The target in these notes is Multi-sensor Hybrid Histidine Kinase from Pseudomonadota, and the chain shown may be only one domain of it. Hybrid histidine kinases are signalling proteins that pass phosphoryl groups along a relay.

Target sequence: MSDADLNLLPLIDDEVIVELRDVMEDGFAELINIFLQDLPVQIEQLQGAIAQGNADDLYRVAHKLKSGCGSIGAPRLTELVRRLEQAGRQKTLEGAVELLRQAETVAGETVAGLQAQLN

The binder is a nanobody, a single antibody domain that grips with three loops (CDR1, CDR2 and CDR3) and, here, some framework residues. Residues are numbered sequentially along each chain, not by an antibody scheme.

Starting binder sequence: QVQLQESGGGLVQAGGSLRLSCAASGNISSIYWTGWYRQAPGKEREFVAGIFFSATSYADSVKGRFTISRDNAKNTVYLQMNSLKPEDTAVYYCAATTRSPPSMYWGQGTQVTVSS

Structure prediction before any mutation:
Amino acid sequence: MSDADLNLLPLIDDEVIVELRDVMEDGFAELINIFLQDLPVQIEQLQGAIAQGNADDLYRVAHKLKSGCGSIGAPRLTELVRRLEQAGRQKTLEGAVELLRQAETVAGETVAGLQAQLN
Amino acid sequence: QVQLQESGGGLVQAGGSLRLSCAASGNISSIYWTGWYRQAPGKEREFVAGIFFSATSYADSVKGRFTISRDNAKNTVYLQMNSLKPEDTAVYYCAATTRSPPSMYWGQGTQVTVSS
């Protein structure tokens, strides 16, 4: 999926959010906060992996973050993290710096969107 | 605990500019996201701009007119608002998210009023 196609993916999947509220009830806020707690740590780990040229760490961290993003209903971030995962798997780190920059921007937007769900 | 204090709001004519400040104090070392929201009377609070690590993000309605920035030495985040419009009239809130402990903190808000 090209960069232009990323904008076709929603930042937050409203259907996933509705389902999470129904299933989790009182635990909804806790689930969101757990994801938000982990996110900055995982971003720092991606930064480190790319700076060190460590493709295995890039793959491993991106794989875990991708699962979390999918579970919370963040498809645009999921797709960027999937591309980082693929870069790690294929050891093609030359584009990973730009992918990370894009992921950080979308992650910040995702944080804001998830925080709106907690008010 | 984190305390956020907004300042810089006020009354301005359409086309004018304001600079909002959000000074953070307390246990600020684990803040990883800081941003601005606004709420006009009778409307839901909406995202305006945010900083996540070094990445900035903006609502479509303010892109090209507003700029968010951070001064780490002063623990302060700024919102430069240019080309203001009457529809920018709202209470502007600073918010910050910490990772240790995970929490979200809000300022008390600063009124921005843009007259036509």
């Amino acid at each position: 999926m090209s960069d232009a196609d990323l904008n076709l993916l929603p930042l937050i999947d409203d259907e996933v959010i509705v389902e999470l509220r129904d299933v989790m009830e009182d635990g909804f806020a806790e689930l969101i906060n757990i994801f938000l707690q982990d996110l900055p740590v995982q971003i720092e780990q991606l930064q480190g992996a790319i700076a060190q040229g460590n493709a295995d760490d890039l793959y491993r961290v991106a794989h875990k973050l991708k699962s979390g993003c999918g579970s919370i209903g963040a498809p645009r971030l999921t797709e960027l993290v999937r591309r980082l995962e693929q870069a790690g798997r294929q050891k093609t780190l030359e584009g990973a710096v730009e992918l990370l920059r894009q992921a950080e921007t979308v992650a910040g937007e995702t944080v804001a969107g998830l925080q709106a769900q907690l008010n | 605990q984190v305390q956020l204090q907004e300042s810089g709001g006020g009354l301005v004519q359409a086309g004018g500019s304001l600079r909002l400040s959000c000074a953070a104090s307390g246990n600020i070392s684990s803040i990883y996201w800081t941003g601005w929201y606004r709420q006009a009377p009778g409307k839901e609070r909406e995202f305006v701009a945010g900083i996540f690590f070094s990445a900035t993000s903006y609502a479509d309605s303010v892109k090209g007119r507003f700029t968010i920035s951070r001064d780490n030495a002063k623990n302060t985040v700024y919102l430069q608002m240019n080309s203001l419009k009457p529809e920018d009239t709202a209470v502007y809130y600073c918010a910050a998210t910490t990772r240790s402990p995970p929490s979200m903190y809000w300022g008390q808000g600063t009124q921005v009023t843009v007259s036509s």

The starting design sits on a mostly helical surface of the target. In CDR1, Tyr32 hydrogen-bonds to the backbone of target Leu36 and rests on target Pro40, while Trp33 hydrogen-bonds to the backbone of target Gly108 and covers target Val111 and Gln115. In CDR2, Phe52 reaches into a greasy patch around target Leu39, Ile43, Ala107 and Val111, and Phe53 lies against target Pro40, Ile43 and Glu44. Ala55 and Ser57 meet the neighbouring helix at target Glu104, Thr105 and Glu109. In CDR3, Thr97 hydrogen-bonds to target Gln115, Arg99 forms a salt bridge with target Glu44, Pro102 touches target Gln37 and Met104 touches target Gln115. Framework residues Tyr37 and Phe47 both meet target Ala112.

Both the structures and the binding outcomes here are model predictions, so experiments might tell a different story. Each step tries one or more changes on the baseline, the best design so far. A change is carried forward only if the prediction improves; otherwise the baseline stands. Try to guess each outcome from the chemistry before reading on.

The first step is Y32R + F53A, in CDR1 and CDR2. In silico, the double variant's predicted affinity declines sharply relative to the baseline, which stays as it is. Tyr32 had held target Leu36 and Pro40, and Phe53 had covered target Pro40, Ile43 and Glu44. The model gives no trustworthy placement for the variant, so there are no new contacts to read. A likely reason is the loss of two aromatic rings from a greasy surface, though the pair doesn't show which loss matters more.

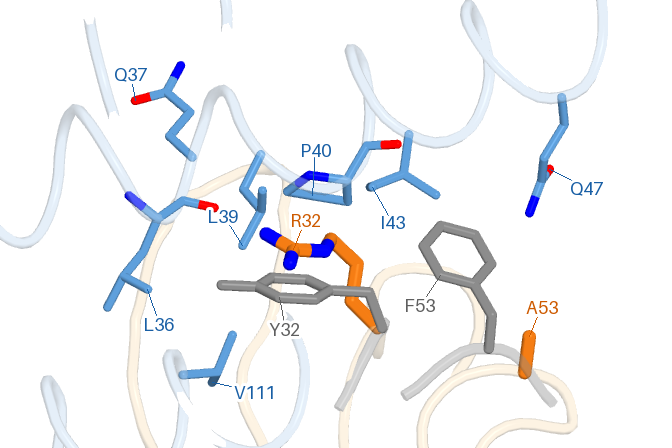
Y32R + F53A laid onto the earlier design's pose, with the old side chains in gray, the new ones in orange, and target residues including Leu36, Pro40 and Ile43 in blue. Here and below, any dashes link polar atoms that lie close in one sampled model; a bond that most other predictions lack is treated as absent in the text.

The next step is F52R, in CDR2. The F52R variant is predicted to bind far less strongly, and the baseline is kept. Phe52 had touched target Leu39, Ile43, Glu104, Ala107, Gly108 and Val111, more residues than any other binder side chain. With Arg52 the model no longer settles on a pose. The patch is mainly nonpolar, so a charged side chain is probably a poor replacement for a ring there, even with target Glu104 close by.

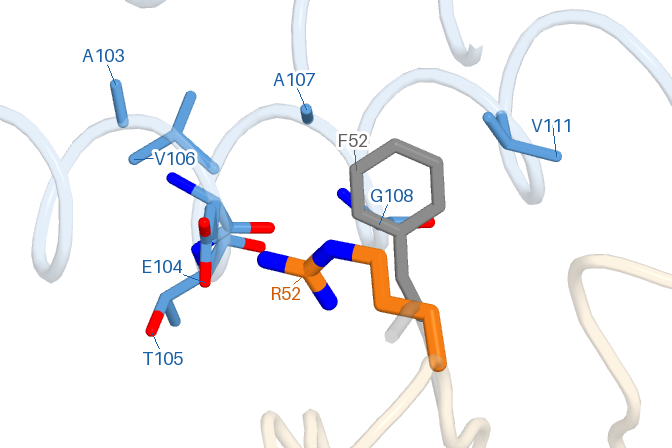
F52R laid onto the earlier design's pose, near target Glu104, Ala107, Gly108 and Val111.

Now F53W, one position along in CDR2. Applied to the baseline, F53W is predicted to disfavor binding strongly, so Phe53 stays. Phe53 had lain against target Pro40, Ile43 and Glu44. Trp is also aromatic and greasy, but the modelled complex becomes too uncertain to read. Its larger size may be the problem, which would mean that space here is limited.

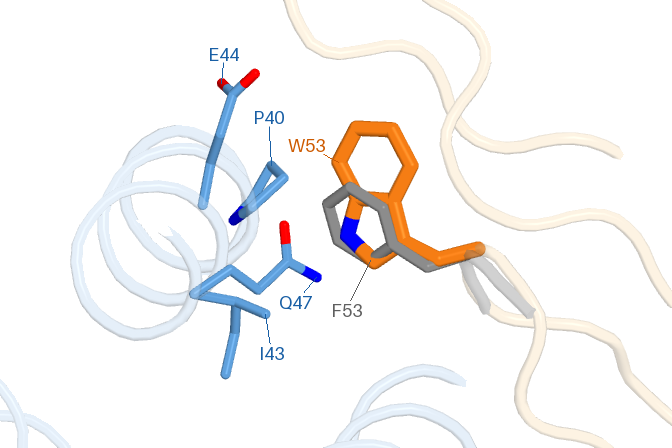
Close-up of F53W beside target Pro40, Ile43, Glu44 and Gln47.

The next step pairs W33M + F52L, across CDR1 and CDR2. In silico, this variant's predicted affinity declines sharply relative to the baseline, which is unchanged. Trp33 had hydrogen-bonded to the backbone of target Gly108 and covered target Val111 and Gln115; Phe52 had filled the patch beside it. No dependable pose comes back. Both new side chains are greasy but neither is aromatic, so lost ring surface is a plausible cause. The two effects can't be separated here.

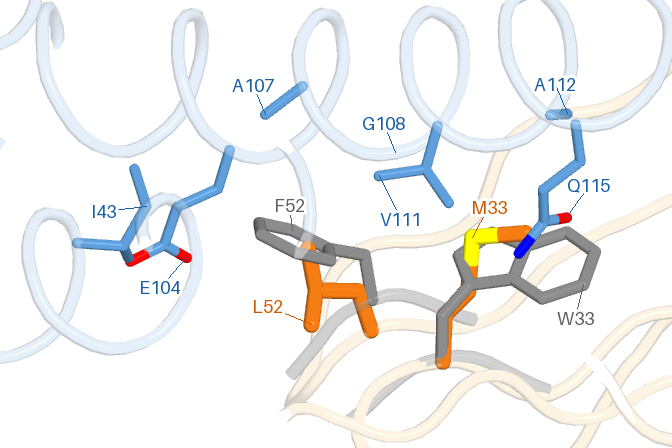
W33M + F52L laid onto the earlier design's pose, near target Ile43, Gly108, Val111 and Gln115.

S57L comes next, at the far end of CDR2. The S57L variant is expected to bind far less strongly, and Ser57 is retained. Ser57 had rested on target Glu109. Once it is Leu, the model can't place the binder with any assurance. Leu is bulkier than Ser and can't hydrogen-bond through its side chain, so it is probably a poor neighbour for an acidic residue.

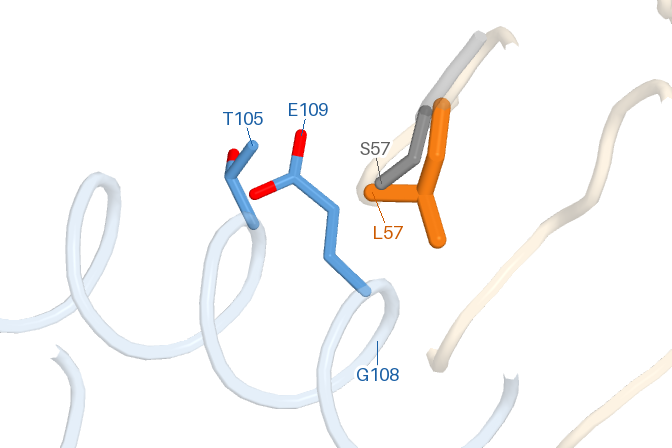
Close-up of S57L beside target Thr105, Gly108 and Glu109.

The next change is Y32Q, back in CDR1. Applied to the baseline, Y32Q is predicted to disfavor binding strongly, and Tyr32 remains. Tyr32 had combined a hydrogen bond to the backbone of target Leu36 with contact on target Pro40. Gln is polar enough to hydrogen-bond but has no ring, and the predicted complex loses its definition. This suggests that polarity alone doesn't replace tyrosine.

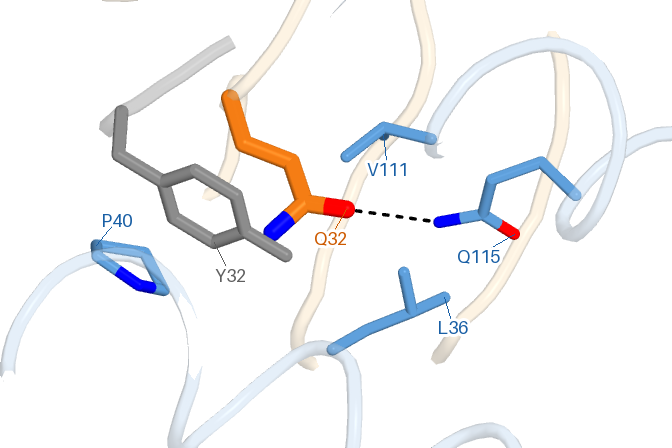
Close-up of Y32Q beside target Leu36, Pro40, Val111 and Gln115.

T97N moves to CDR3. In silico, the T97N variant's predicted affinity improves over the baseline, so Asn97 is carried forward. The contacts don't explain this. Thr97 had hydrogen-bonded to target Gln115, whereas Asn97 is modelled making only slight contact with target Val111 and Gln115. Phe52 also loses its contact with target Val111.

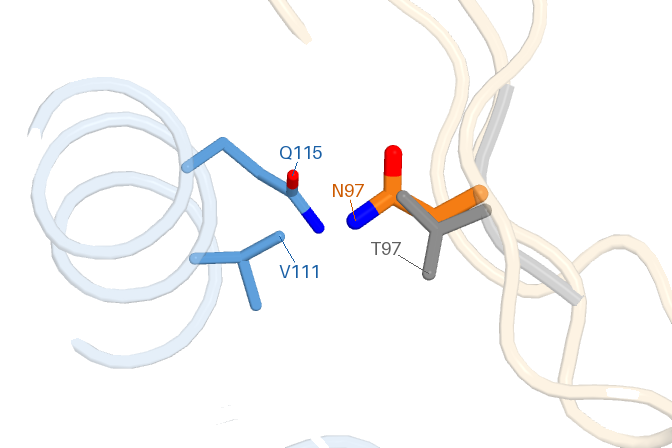
Close-up of T97N beside target Val111 and Gln115.

The next step is F53L + T56P, both in CDR2. This double variant is predicted to bind more strongly, and both changes join the baseline. Leu53 keeps all three of Phe53's contacts, with target Pro40, Ile43 and Glu44. Position 56 only grazes target Thr105 before and after. Phe52 picks up target Pro40 and Val111 but gives up target Glu104, and Ala55 loses target Thr105. Leu is greasy and smaller than Phe, which may suit this spot, but the pair leaves the credit undivided.

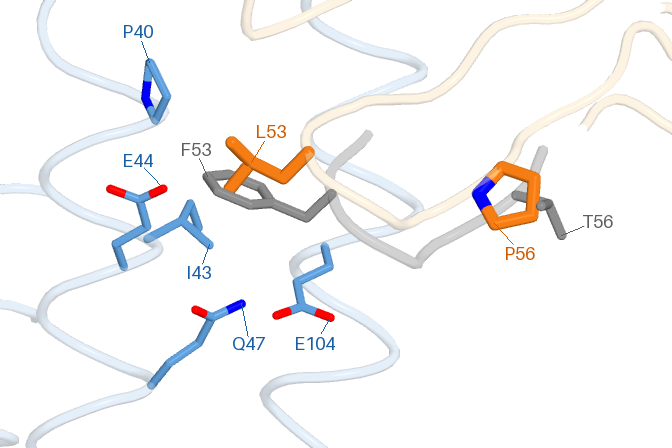
Close-up of F53L + T56P near target Pro40, Ile43, Glu44 and Glu104.

Y32N returns to CDR1. Applied to the baseline, Y32N is predicted to disfavor binding strongly, and Tyr32 stays. The tyrosine had held the backbone of target Leu36 and lain on target Pro40. For Asn32 the model offers no reliable pose. Asn, like Gln, is polar but lacks a ring, and is smaller still, so the same inference fits.

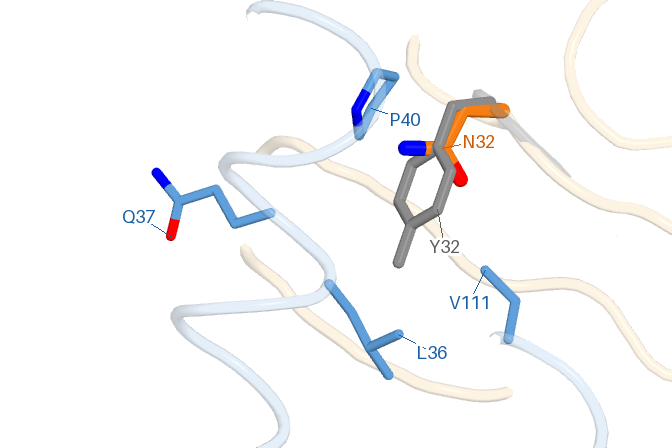
Close-up of Y32N beside target Leu36, Gln37, Pro40 and Val111.

The next change is F52I. In silico, the F52I variant's predicted affinity declines sharply relative to the baseline, which keeps Phe52. In the current baseline, Phe52 touches target Leu39, Pro40, Ile43, Ala107, Gly108 and Val111. Ile52 leaves the model without a settled interface. Ile is nonpolar, so greasiness alone seems not to be enough; it is smaller than Phe and has no ring.

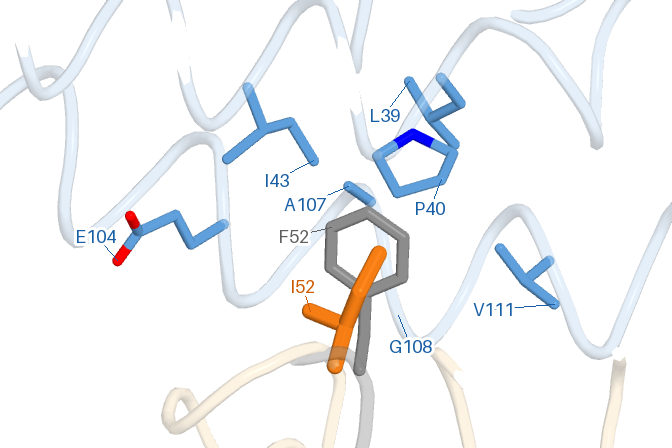
Close-up of F52I beside target Leu39, Ile43, Ala107 and Val111.

N97D + P102L changes two CDR3 positions. The double variant is expected to bind far less strongly, and neither change is kept. In the baseline, Asn97 hydrogen-bonds to target Gln115 and Pro102 touches target Gln37; in the variant, neither contact can be placed with confidence. Asp is close to Asn in size but brings a negative charge, which may be unwelcome on a surface with several glutamates. The share owed to P102L is unknown.

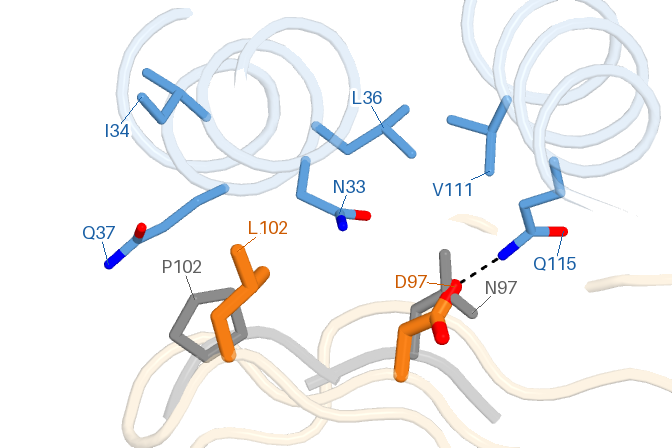
Close-up of N97D + P102L near target Gln37, Val111 and Gln115.

S57N is next, in CDR2. Applied to the baseline, S57N is predicted to disfavor binding, by a plain margin rather than a large one, and Ser57 stays. Ser57 touches target Glu109; Asn57 keeps that contact and adds target Gly108. The contact list therefore doesn't account for the decline. Asn is polar like Ser but larger, so size may be part of the cost.

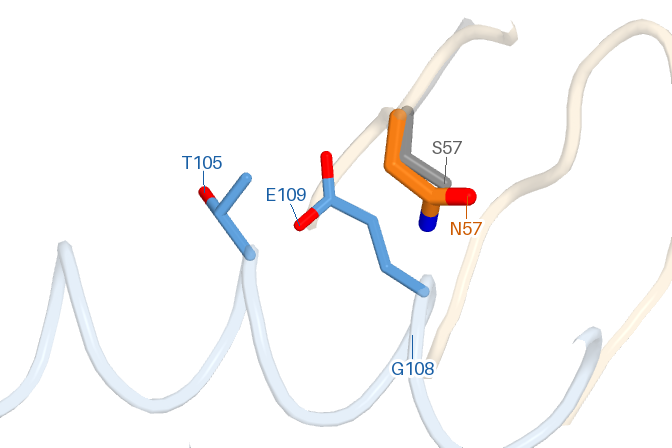
Close-up of S57N beside target Thr105, Gly108 and Glu109.

A55P + R99H joins a CDR2 change to a CDR3 change. In silico, this variant's predicted affinity declines sharply relative to the baseline, which is left alone. Ala55 had met target Glu104, and Arg99 had lain along target Pro40 and Val41. The variant's pose is too unsure to show what replaces them. His is shorter than Arg and usually carries less positive charge, which may matter near target Glu44, but the rigid Pro55 could be equally to blame.

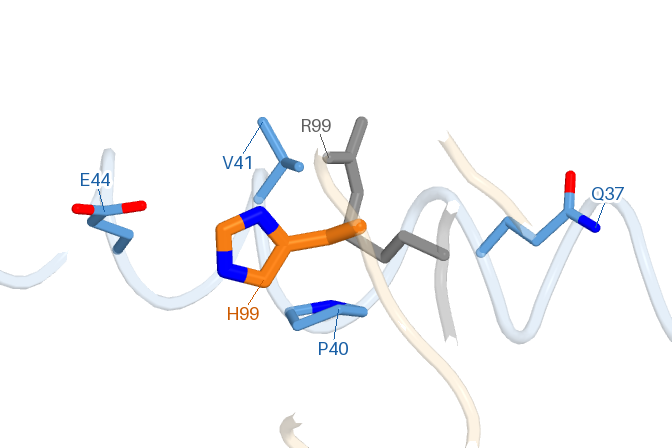
Close-up of R99H, from the A55P + R99H step, beside target Gln37, Pro40, Val41 and Glu44.

F52L now stands alone. The F52L variant is predicted to bind less strongly, by a plain margin, and Phe52 is retained. Leu52 still touches target Ile43, Ala107, Gly108 and Val111 but loses target Leu39 and Pro40. The smaller side chain, without a ring, plausibly covers less of the patch.

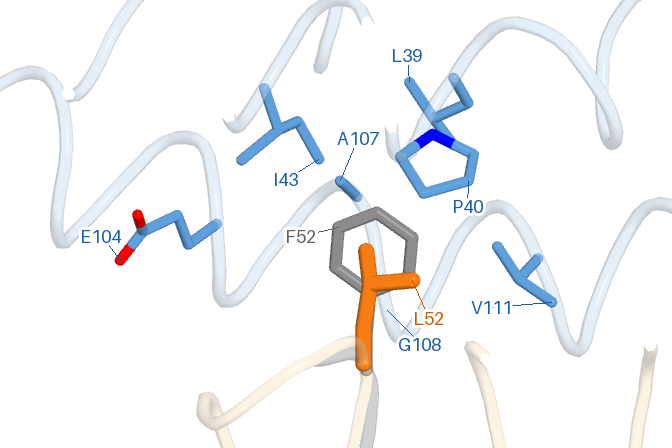
Close-up of F52L beside target Leu39, Pro40, Ile43 and Val111.

L53Q + S57G follows, with both changes in CDR2. Applied to the baseline, the pair is predicted to disfavor binding strongly, so Leu53 and Ser57 stay. Leu53 had sat firmly on target Pro40, Ile43 and Glu44; Gln53 makes only faint contact with them and with target Glu104. Gly57 has similarly weak contact with target Thr105 and Glu109. Trp33 gains target Gly108, which doesn't appear to compensate. Swapping a greasy side chain for a polar one, and losing the serine side chain, may both contribute.

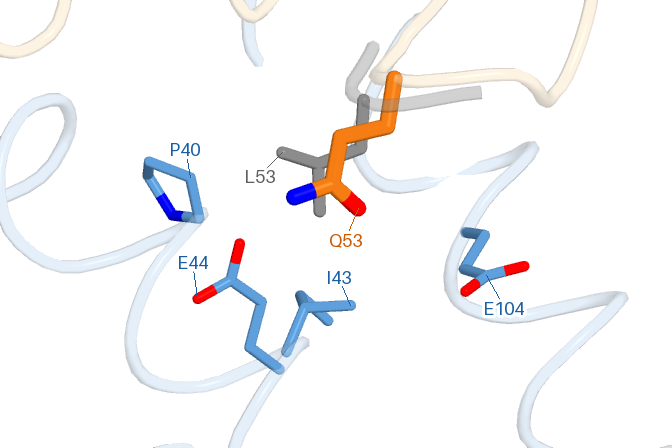
Close-up of L53Q, from the L53Q + S57G step, beside target Pro40, Ile43, Glu44 and Glu104.

The next change is W33F, in CDR1. In silico, the W33F variant's predicted affinity improves over the baseline, so Phe33 is carried forward. Trp33 had been touching target Val111; Phe33 keeps that contact and adds target Gly108. Tyr37 gains target Ala112 and Ser57 gains target Thr105. A smaller aromatic ring may simply fit better here.

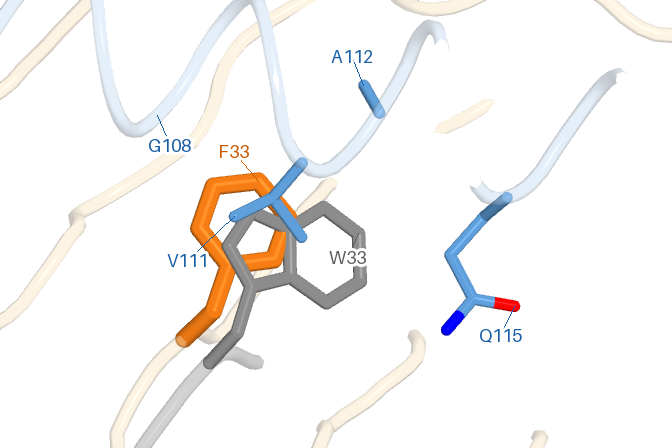
Close-up of W33F beside target Gly108, Val111, Ala112 and Gln115.

Y32F + F33L alters two neighbours in CDR1. The double variant is expected to bind far less strongly, and the baseline keeps Tyr32 and Phe33. Phe32 holds target Pro40 and adds target Val111, while Leu33 keeps target Val111 but loses target Gly108. Elsewhere, Tyr37 loses target Ala112, and Arg99 trades target Pro40 for target Gln37, although Asn97 gains a hydrogen bond to target Gln115. The variant lacks both tyrosine's hydroxyl and the ring at position 33; either could matter, and the mixed contacts don't explain so large a drop.

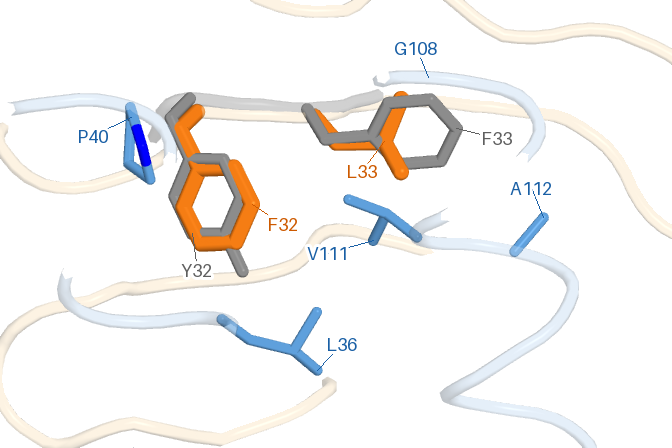
Close-up of Y32F + F33L near target Pro40, Gly108, Val111 and Ala112.

P102V is in CDR3. Applied to the baseline, P102V is predicted to be binding-neutral, so Pro102 stays. Val102 keeps target Gln37 and adds target Asn33. Tyr32 gains target Val111, and Arg99 gains a hydrogen bond from its own backbone to target Gln37. These additions bring no predicted benefit, a reminder that a longer contact list doesn't guarantee a better prediction.

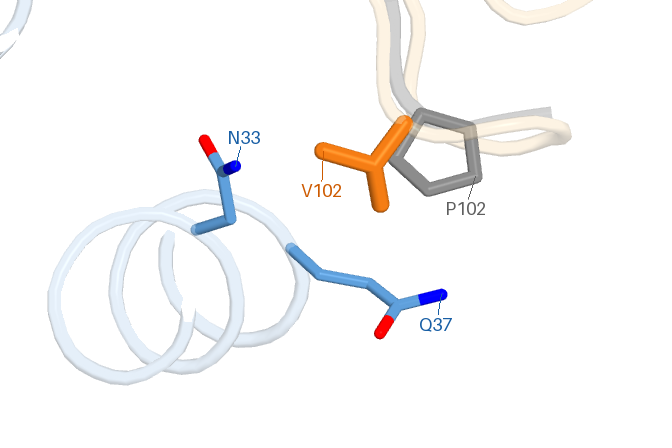
Close-up of P102V beside target Asn33 and Gln37.

S103R + M104E changes two neighbours in CDR3. In silico, the double variant's predicted affinity improves over the baseline, and both changes are carried forward. Binder residue Glu104 keeps Met104's contact with target Gln115 and adds a hydrogen bond to target Asn119. Position 103 has no steady target contact before or after. Tyr32 also gains target Val111, Asn97 hydrogen-bonds to target Gln115, and Arg99's backbone hydrogen-bonds to target Gln37. A polar side chain plausibly suits the polar Gln115 and Asn119, but the pair doesn't isolate either change.

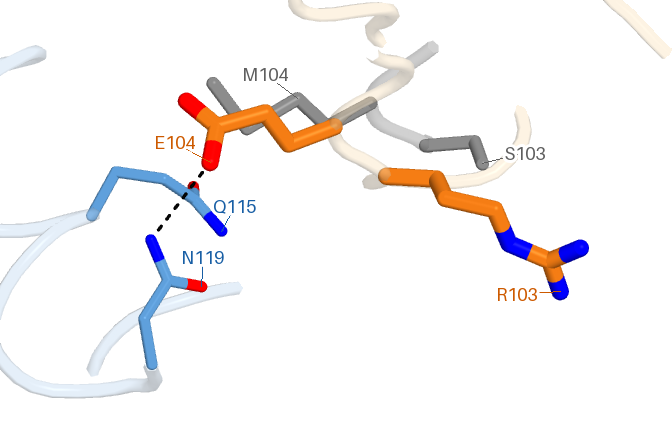
Close-up of S103R + M104E beside target Gln115 and Asn119.

That variant is the overall best, carrying W33F, F53L, T56P, T97N, S103R and M104E, and it is predicted to bind far more strongly than the starting design.

Final binder sequence: QVQLQESGGGLVQAGGSLRLSCAASGNISSIYFTGWYRQAPGKEREFVAGIFLSAPSYADSVKGRFTISRDNAKNTVYLQMNSLKPEDTAVYYCAANTRSPPREYWGQGTQVTVSS

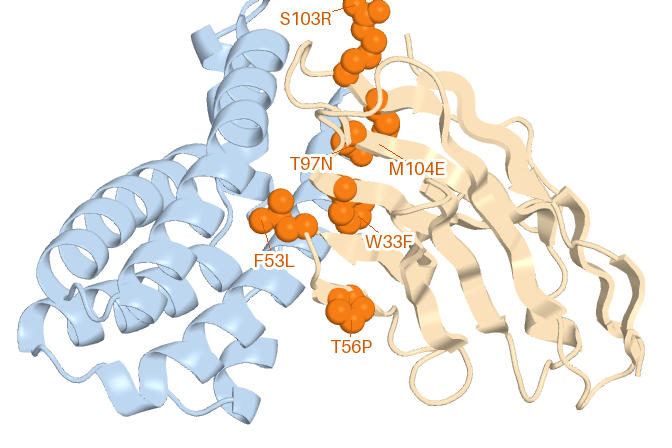
The whole final complex, with the target in pale blue, the binder in pale orange, and side chains that differ from the start as orange spheres.

What does this target want from a binder? The predictions favor an aromatic centre. Position 52 wants Phe: Arg and Ile are predicted to be far worse, and Leu alone plainly worse. Position 32 favors Tyr, since Arg, Gln and Asn all fare badly, although Arg was tested only in a pair; Phe was also tested only in a pair, so the value of the hydroxyl remains open. At position 33, Phe is favored over Trp, while Met and Leu appear only in pairs that do far worse.

Around that centre, size and polarity matter. Position 53 seems to favor a mid-sized greasy side chain. Leu came in alongside T56P, Trp alone is far worse, and Ala and Gln sit in losing pairs. Position 57 favors small, polar Ser: Leu is far worse, Asn plainly worse, and Gly did badly in a pair.

In CDR3, Asn is favored at position 97, and Asp is a doubtful substitute because it was tested only alongside P102L. Position 102 tolerates Pro or Val. Arg99 and Ala55 are best left in place, though their replacements were tried only together. Glu at position 104, facing target Gln115 and Asn119, looks promising alongside Arg103, with the credit still shared.

The predictions therefore advise against putting charge into the greasy patch, trading its central rings for smaller side chains without a ring, or adding bulk at positions 53 and 57.